Mutating a nanobody against a tetracycline repressor-like domain

The target was a Tetracyclin repressor-like C-terminal domain-containing protein from Pseudomonadota.

Target sequence: MGIDPLRGCPFQNLSQEMSGLDEDFQSYFATLFGRWRGAIAAALAKGQANGTVRKDIDPECVATLVVASHQGVVSMIKATQDKNVGHAAATAFFDYLESLRP

Starting nanobody, numbered sequentially: QVQLQESGGGLVQAGGSLRLSCAASGYLFFLYSMGWYRQAPGKEREFVAAIDLLDNTNYADSVKGRFTISRDNAKNTVYLQMNSLKPEDTAVYYCAAEFGFGSDFPYWGQGTQVTVSS

Modelled complex:
């Protein structure tokens, strides 16, 4: 399980899951997600270099998970009127971010 | 969760300068876009300046050339250098944080009062 999570990154094919959209719409989403994912990956790699992010993660894979998870949390907060559901989702997301400490 | 604490506000004469600081206590501060907003009495909160996680900056037209936003990720702190202050800059200044490039749910500090006398 330790090494396999990097090989089995559940979000490495995120762009393929969106490929059923028309070409202009697909290009727009690919640009938005790629830009955000790239920035997060660069920031995580910087954190690994300066000792604020643990070195045993793949920044590209983790960035994909972070972007997808953040969008999911935002969607749940917007969609629900239940403060407890929104709070639980946000708490889980930030707990995951804390796990990235060295 | 990010917690934000502003400091550096106060009373200053027109033409003077102030530097506001916003200390963040959350982990992974460098993954947040940071911003400053202000609210004058009887007015709605308005955008002042922002810096994203790639250090790109954006400013309200009313402060361009006078205010500079910057960040120090090693200190988990964002700054607003305010020069050439005018009485119309008088407001409570709020630090804000948004994960990544933004969301509908920013985190806010408690605010710091800036008063510019003529």

Every structure and binding outcome described here came from computation, and none was measured in an experiment.

The first mutant was G100L, in the nanobody's CDR3 loop. The starting design had no reliable pose, so Gly100 had no contacts to assign. Computed binding went up, and this mutant became the baseline. The new leucine rested against target Val66 and His70, probably giving the loop a nonpolar foothold that glycine could not offer.

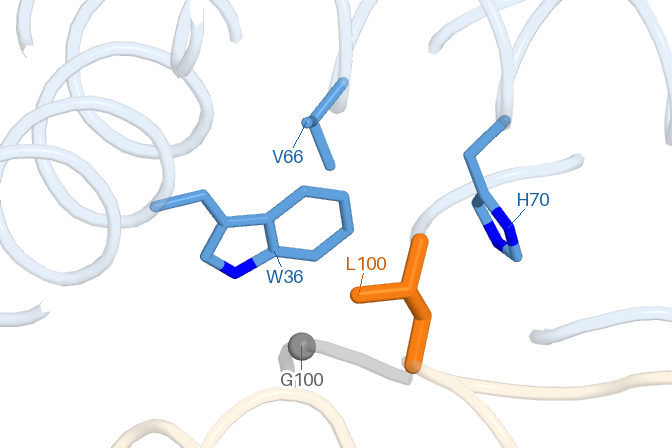
G100L near target Trp36, Val66 and His70, with the old side chain gray, the new one orange and target residues blue. The close-ups each come from a single predicted structure, whose polar contacts are dashed; the description keeps to bonds found in a majority of the models.

In L100K+D104N+P106V, the leucine on target Val66 and His70 was replaced along with Asp104, which grazed target Ile77 and Gly86, and Pro106, which had no consistent partner. Computed binding stayed about level, and the baseline was kept. Lys100 only brushed target His70, but the pose moved and the binder's CDR2 settled against target Arg35 and Trp36. Gains and losses may have cancelled.

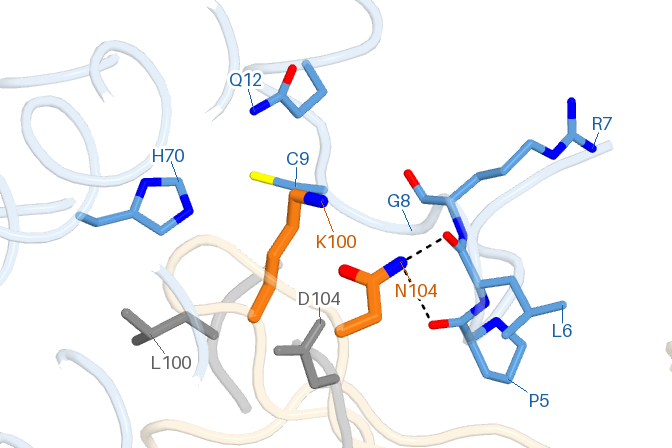
L100K and D104N near target Arg7, Gln12 and His70, with the old binder laid onto the new pose.

F101Y+D104V changed a ring that lay on target Trp36 and the aspartate near target Ile77 and Gly86. There was no real change in computed binding, so neither mutation was kept. In a shifted pose, Tyr101 met target His70 and Val104 leaned on Ile77 and Gly86, apparently an even trade.

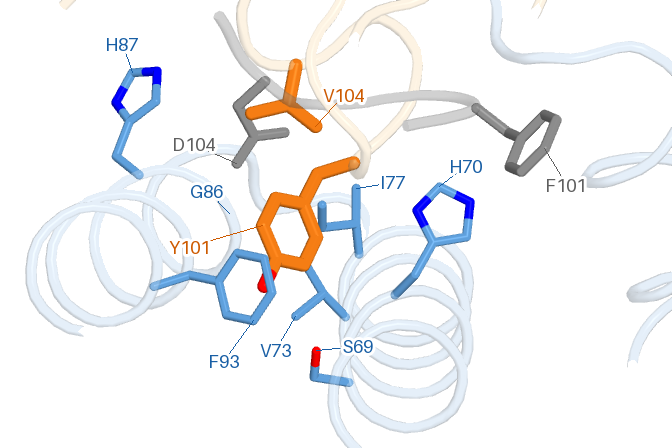
F101Y and D104V with target His70, Ile77 and Gly86.

F30I+F99Y altered two phenylalanines: Phe30 in CDR1, which touched target Ala43 and Leu44, and Phe99 in CDR3, which sat on target Phe93, Phe94 and Leu97. Computed binding went down. No dependable pose remained, so the cause was uncertain, though a tyrosine hydroxyl might be costly to bury among such oily residues.

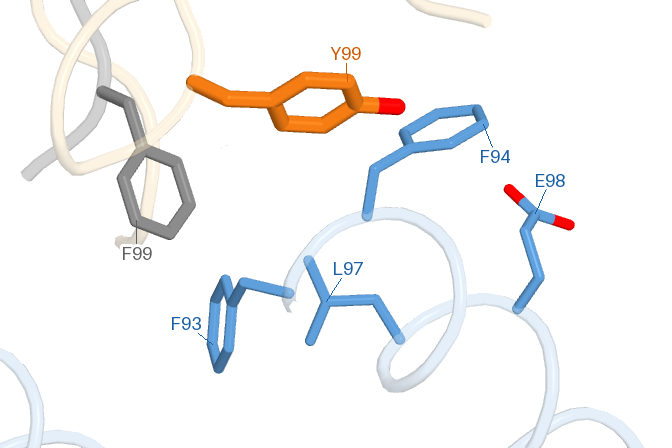
F99Y beside target Phe93, Phe94 and Leu97.

L54I+F99I replaced the same Phe99 together with Leu54, a CDR2 residue that skimmed target Arg35, Trp36 and Ala39. The pair raised computed binding and became the baseline. Ile54 settled on target Trp36, and Ile99 held Phe93 and Phe94. As the pose shifted, binder Phe101 left Trp36 for target Ser69, His70 and Val73. A smaller residue at 99 may have let the loop reseat, but neither mutation was tested alone.

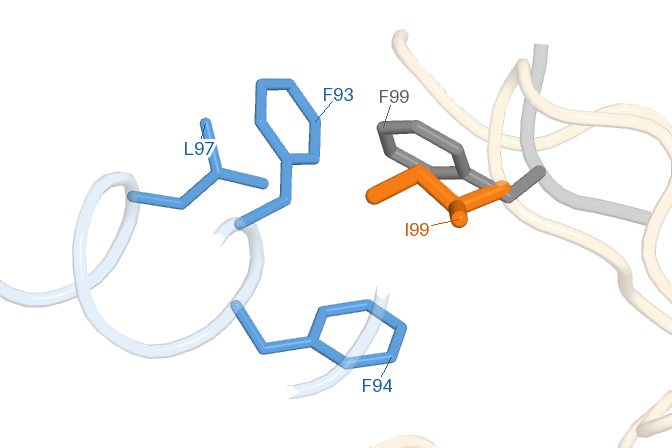
F99I beside target Phe93, Phe94 and Leu97.

I99Y+L100S+F101M rewrote three neighbors in CDR3. Ile99 had touched target Phe93 and Phe94, Leu100 had met Trp36, Val66 and His70, with a backbone hydrogen bond to that histidine, and Phe101 had reached Ser69, His70, Val73, Ala90 and Phe93. Computed binding fell steeply. The mutant had no credible pose, plausibly because it added two hydroxyls and removed a well-seated ring on a largely nonpolar surface.

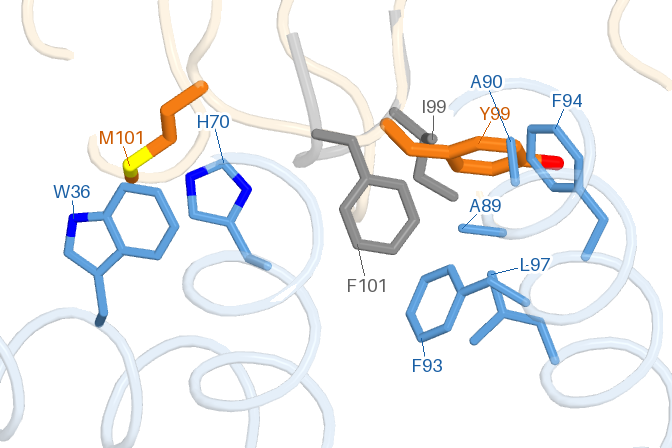
F101M and I99Y near target His70, Phe93 and Phe94, with the mutant laid onto the earlier pose.

Y27A+I54V+L100F spanned all three loops. Tyr27 had hydrogen-bonded to the backbone of target Thr52, Leu100 and Arg101, while binder Ile54 and Leu100 both touched target Trp36. Computed binding went far down. With no trustworthy pose to inspect, the lost tyrosine bonds and crowding by a ring at binder position 100 were both possible causes.

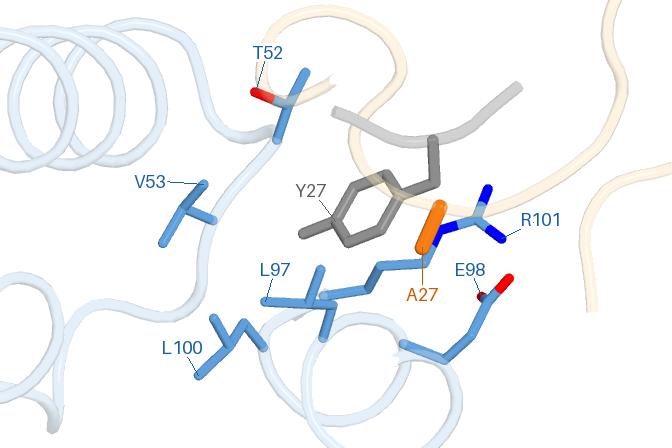
Y27A among target Thr52, Leu97, Leu100 and Arg101.

L31F+G102D changed Leu31, which lay against target Ile40 and Leu97, and Gly102, which had no regular contact. Computed binding rose sharply, and both mutations entered the baseline. Phe31 kept the leucine's partners and added target Leu44 and Phe93, while Asp102 touched target Ala90. The larger ring likely filled a hydrophobic space between helices, although the aspartate may have contributed too.

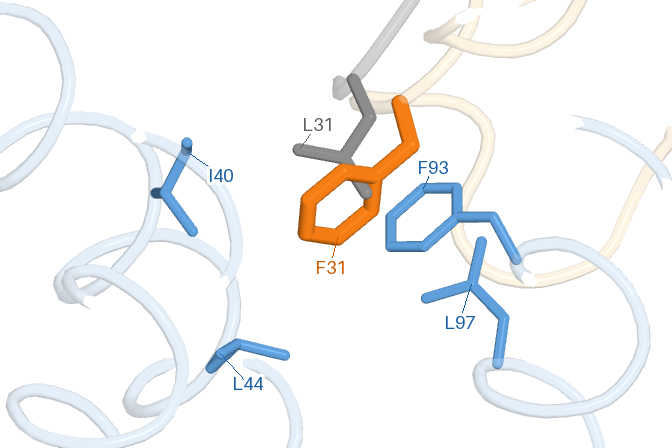
L31F among target Ile40, Leu44, Phe93 and Leu97.

S103P replaced a CDR3 serine that rested on target Lys83. The result was a large drop in computed binding. No reliable pose was found. Proline restricts the backbone and removes an amide hydrogen, which this version of the loop may not have accommodated.

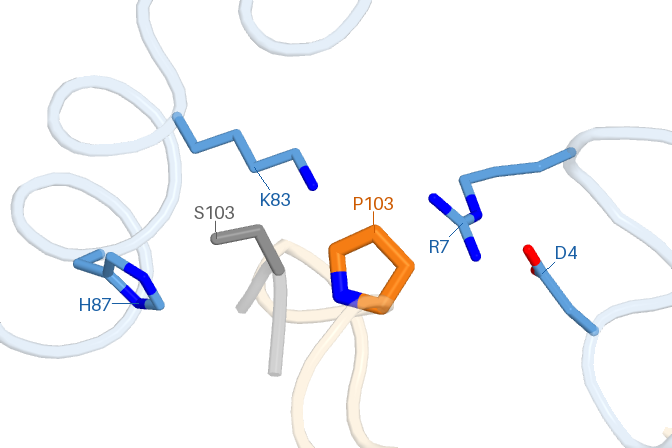
S103P near target Lys83 and His87.

A50L+I99M paired a change at Ala50, which had no stable target contact, with one at Ile99, by then against target Ala90, Phe93, Phe94 and Leu97. Computed binding declined. Met99 kept the same partners and Leu50 found none, so their contacts did not explain the result. Elsewhere, CDR3 gained contacts, but binder Leu28 lost target Val53 and binder Leu53 lost target Ile40.

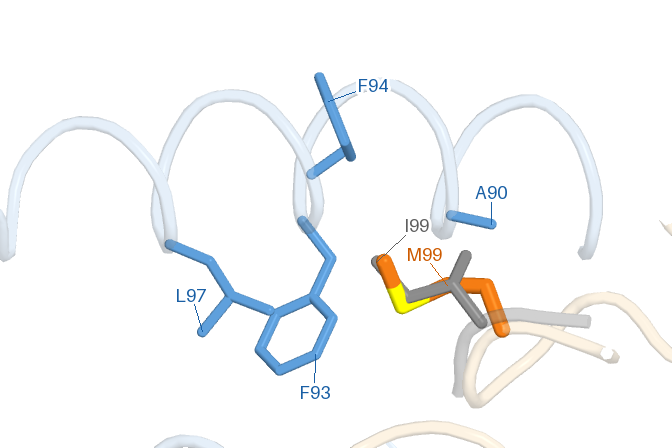
I99M with target Ala90, Phe93, Phe94 and Leu97.

S33R+N56S+S103P changed the serine on target Lys83 plus Ser33 in CDR1 and Asn56 in CDR2, neither in steady contact with the target. Computed binding dropped a long way. None of the new residues engaged the target, and in the altered pose binder Phe30 lost target Ala39 and Ala43 while Phe31 lost Ile40, suggesting a loosened CDR1.

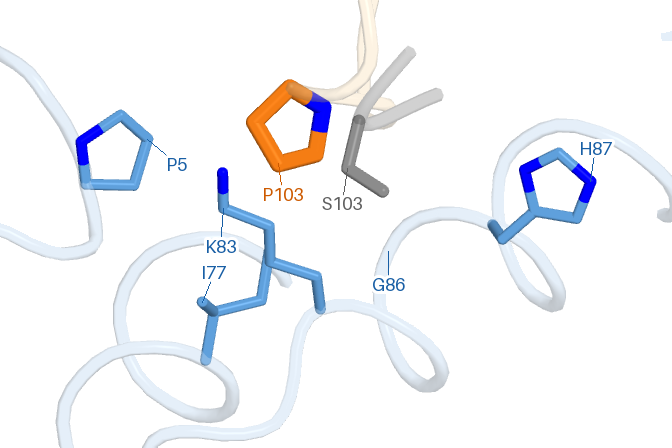
S103P near target Ile77, Lys83, Gly86 and His87.

N56S+S103P made two of those changes while leaving Ser33 alone. Computed binding again went far down. The pose moved, Pro103 had no lasting contact, and binder Ile99 lost target Leu97. The arginine was therefore not needed for the drop, and the proline was the likelier cause.

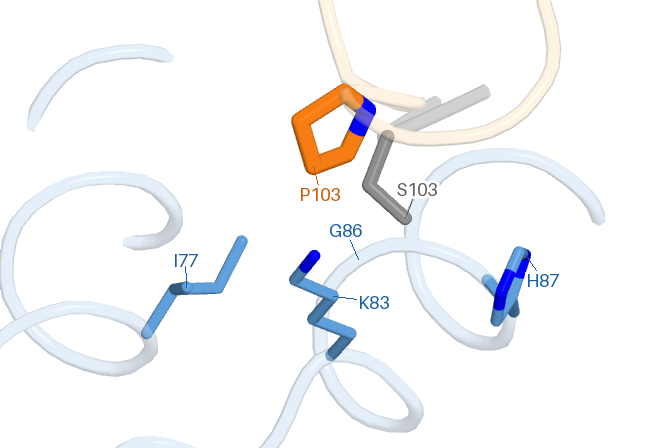
S103P with target Ile77, Lys83, Gly86 and His87.

F30W+F101M exchanged Phe30, which sat on target Ala39, Ile40 and Ala43, and Phe101, which bridged the target helices bearing His70 and Phe93. This sent computed binding steeply down. No convincing pose survived. Tryptophan may have been too bulky, or methionine a poor substitute for a flat ring, and the two effects could not be separated.

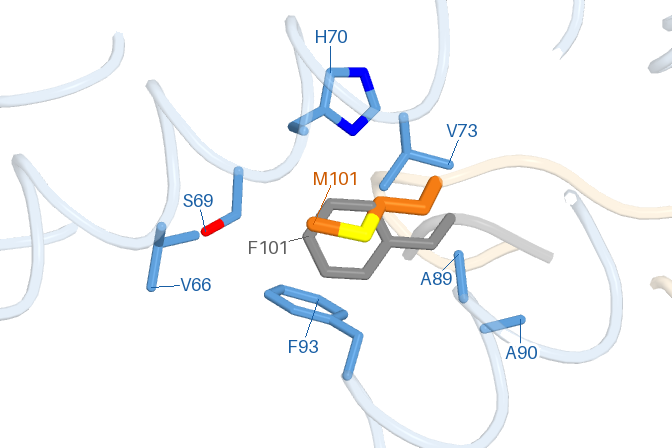
F101M among target Ser69, His70, Val73 and Phe93.

S33R+E98G+S103P replaced the serine on target Lys83 along with binder Ser33 and Glu98, both lacking steady target contacts. Computed binding went up, and all three mutations joined the baseline. Pro103 now lay against target Lys83, Gly86 and His87, while Arg33 and Gly98 made no consistent contact. E98G was absent from the earlier proline mutants, so a flexible glycine near the base of CDR3 may have let the loop accept a rigid proline, though it was never tested alone.

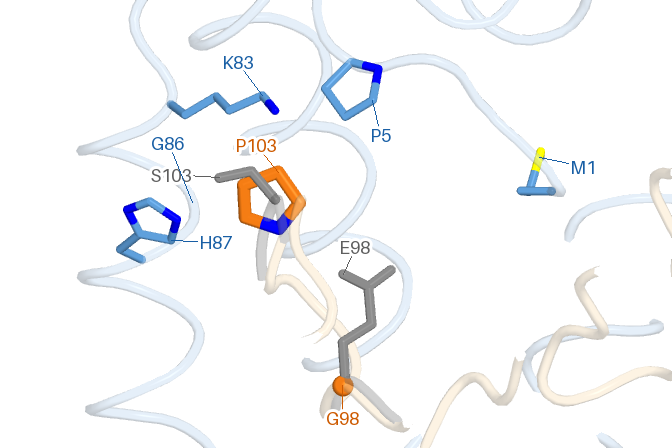
S103P and E98G with target Lys83, Gly86 and His87.

L100V+F101E changed binder Leu100, then on target Trp36, His70 and Phe93, and Phe101, nestled among target residues including Val66, His70, Val73 and Phe93. Computed binding fell. Glu101 hydrogen-bonded to target Ser69 and His70 but gave up Val66 and Val73, and Val100 no longer reached His70. The new bonds probably did not repay the lost packing and the cost of burying a charge.

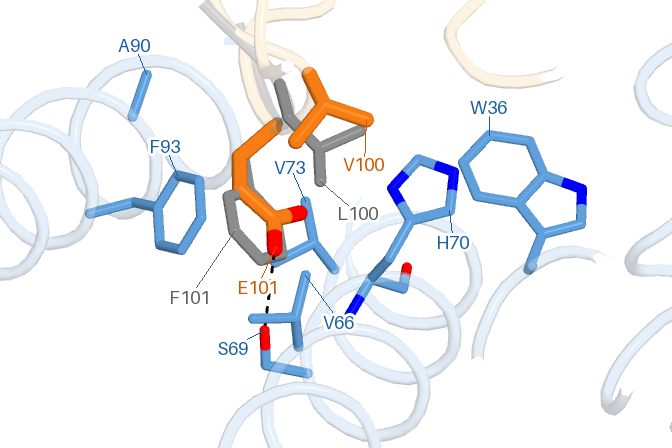
F101E and L100V near target Trp36, Ser69, His70 and Phe93.

Y27T replaced the tyrosine that bonded to the backbone of target Thr52, Leu100 and Arg101 and lay against target Leu97 and Glu98. Computed binding went down. Thr27 held on to Arg101 alone, so its hydroxyl seemed to lack the reach that the ring had provided.

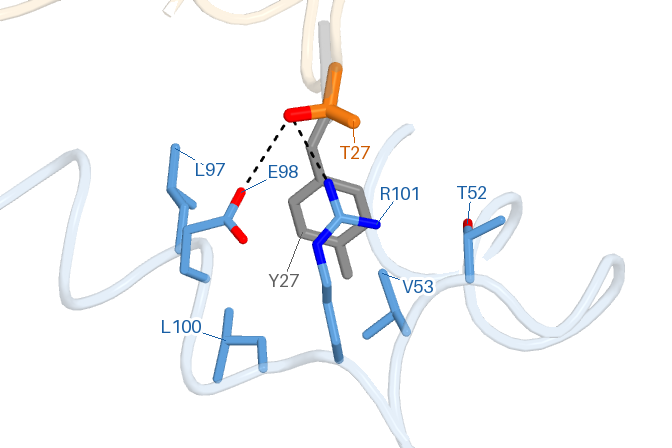
Y27T among target Thr52, Leu97, Leu100 and Arg101.

The best design carried L31F+S33R+L54I+E98G+F99I+G100L+G102D+S103P. Its computed binding was far above that of the start, and its interface was predicted with confidence.

Final sequence: QVQLQESGGGLVQAGGSLRLSCAASGYLFFFYRMGWYRQAPGKEREFVAAIDLIDNTNYADSVKGRFTISRDNAKNTVYLQMNSLKPEDTAVYYCAAGILFDPDFPYWGQGTQVTVSS

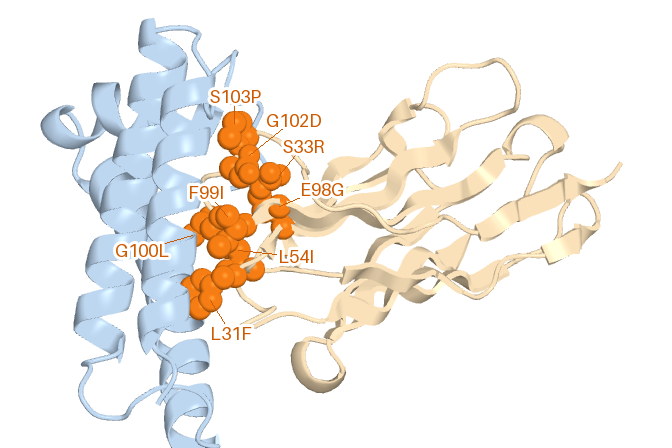
The final complex, with the target pale blue, the binder pale orange and side chains that differ from the start as orange spheres.

Overall, the predictions favored a binder that spread hydrophobic side chains across the target's helices. In CDR1, that meant phenylalanines at 30 and 31 over target Ile40 and its neighbors, and in CDR2, aliphatic residues at 53 and 54 on target Trp36. In CDR3, it meant isoleucine at 99 against target Phe93 and Phe94, leucine at 100 between Trp36 and His70, and an aromatic ring at 101 by His70 and Val73. Polar contacts flanked this core: binder Tyr27 reached the target backbone, and binder Asp104 formed a salt bridge with target Lys83 and a hydrogen bond with His87.

The predictions disfavored a short side chain at 27, and proline at 103 unless glycine was present at 98. Mutants that replaced Phe30, put tyrosine at 99, or put methionine or glutamate at 101 also lowered computed binding, though these were softer warnings because each change came with other mutations.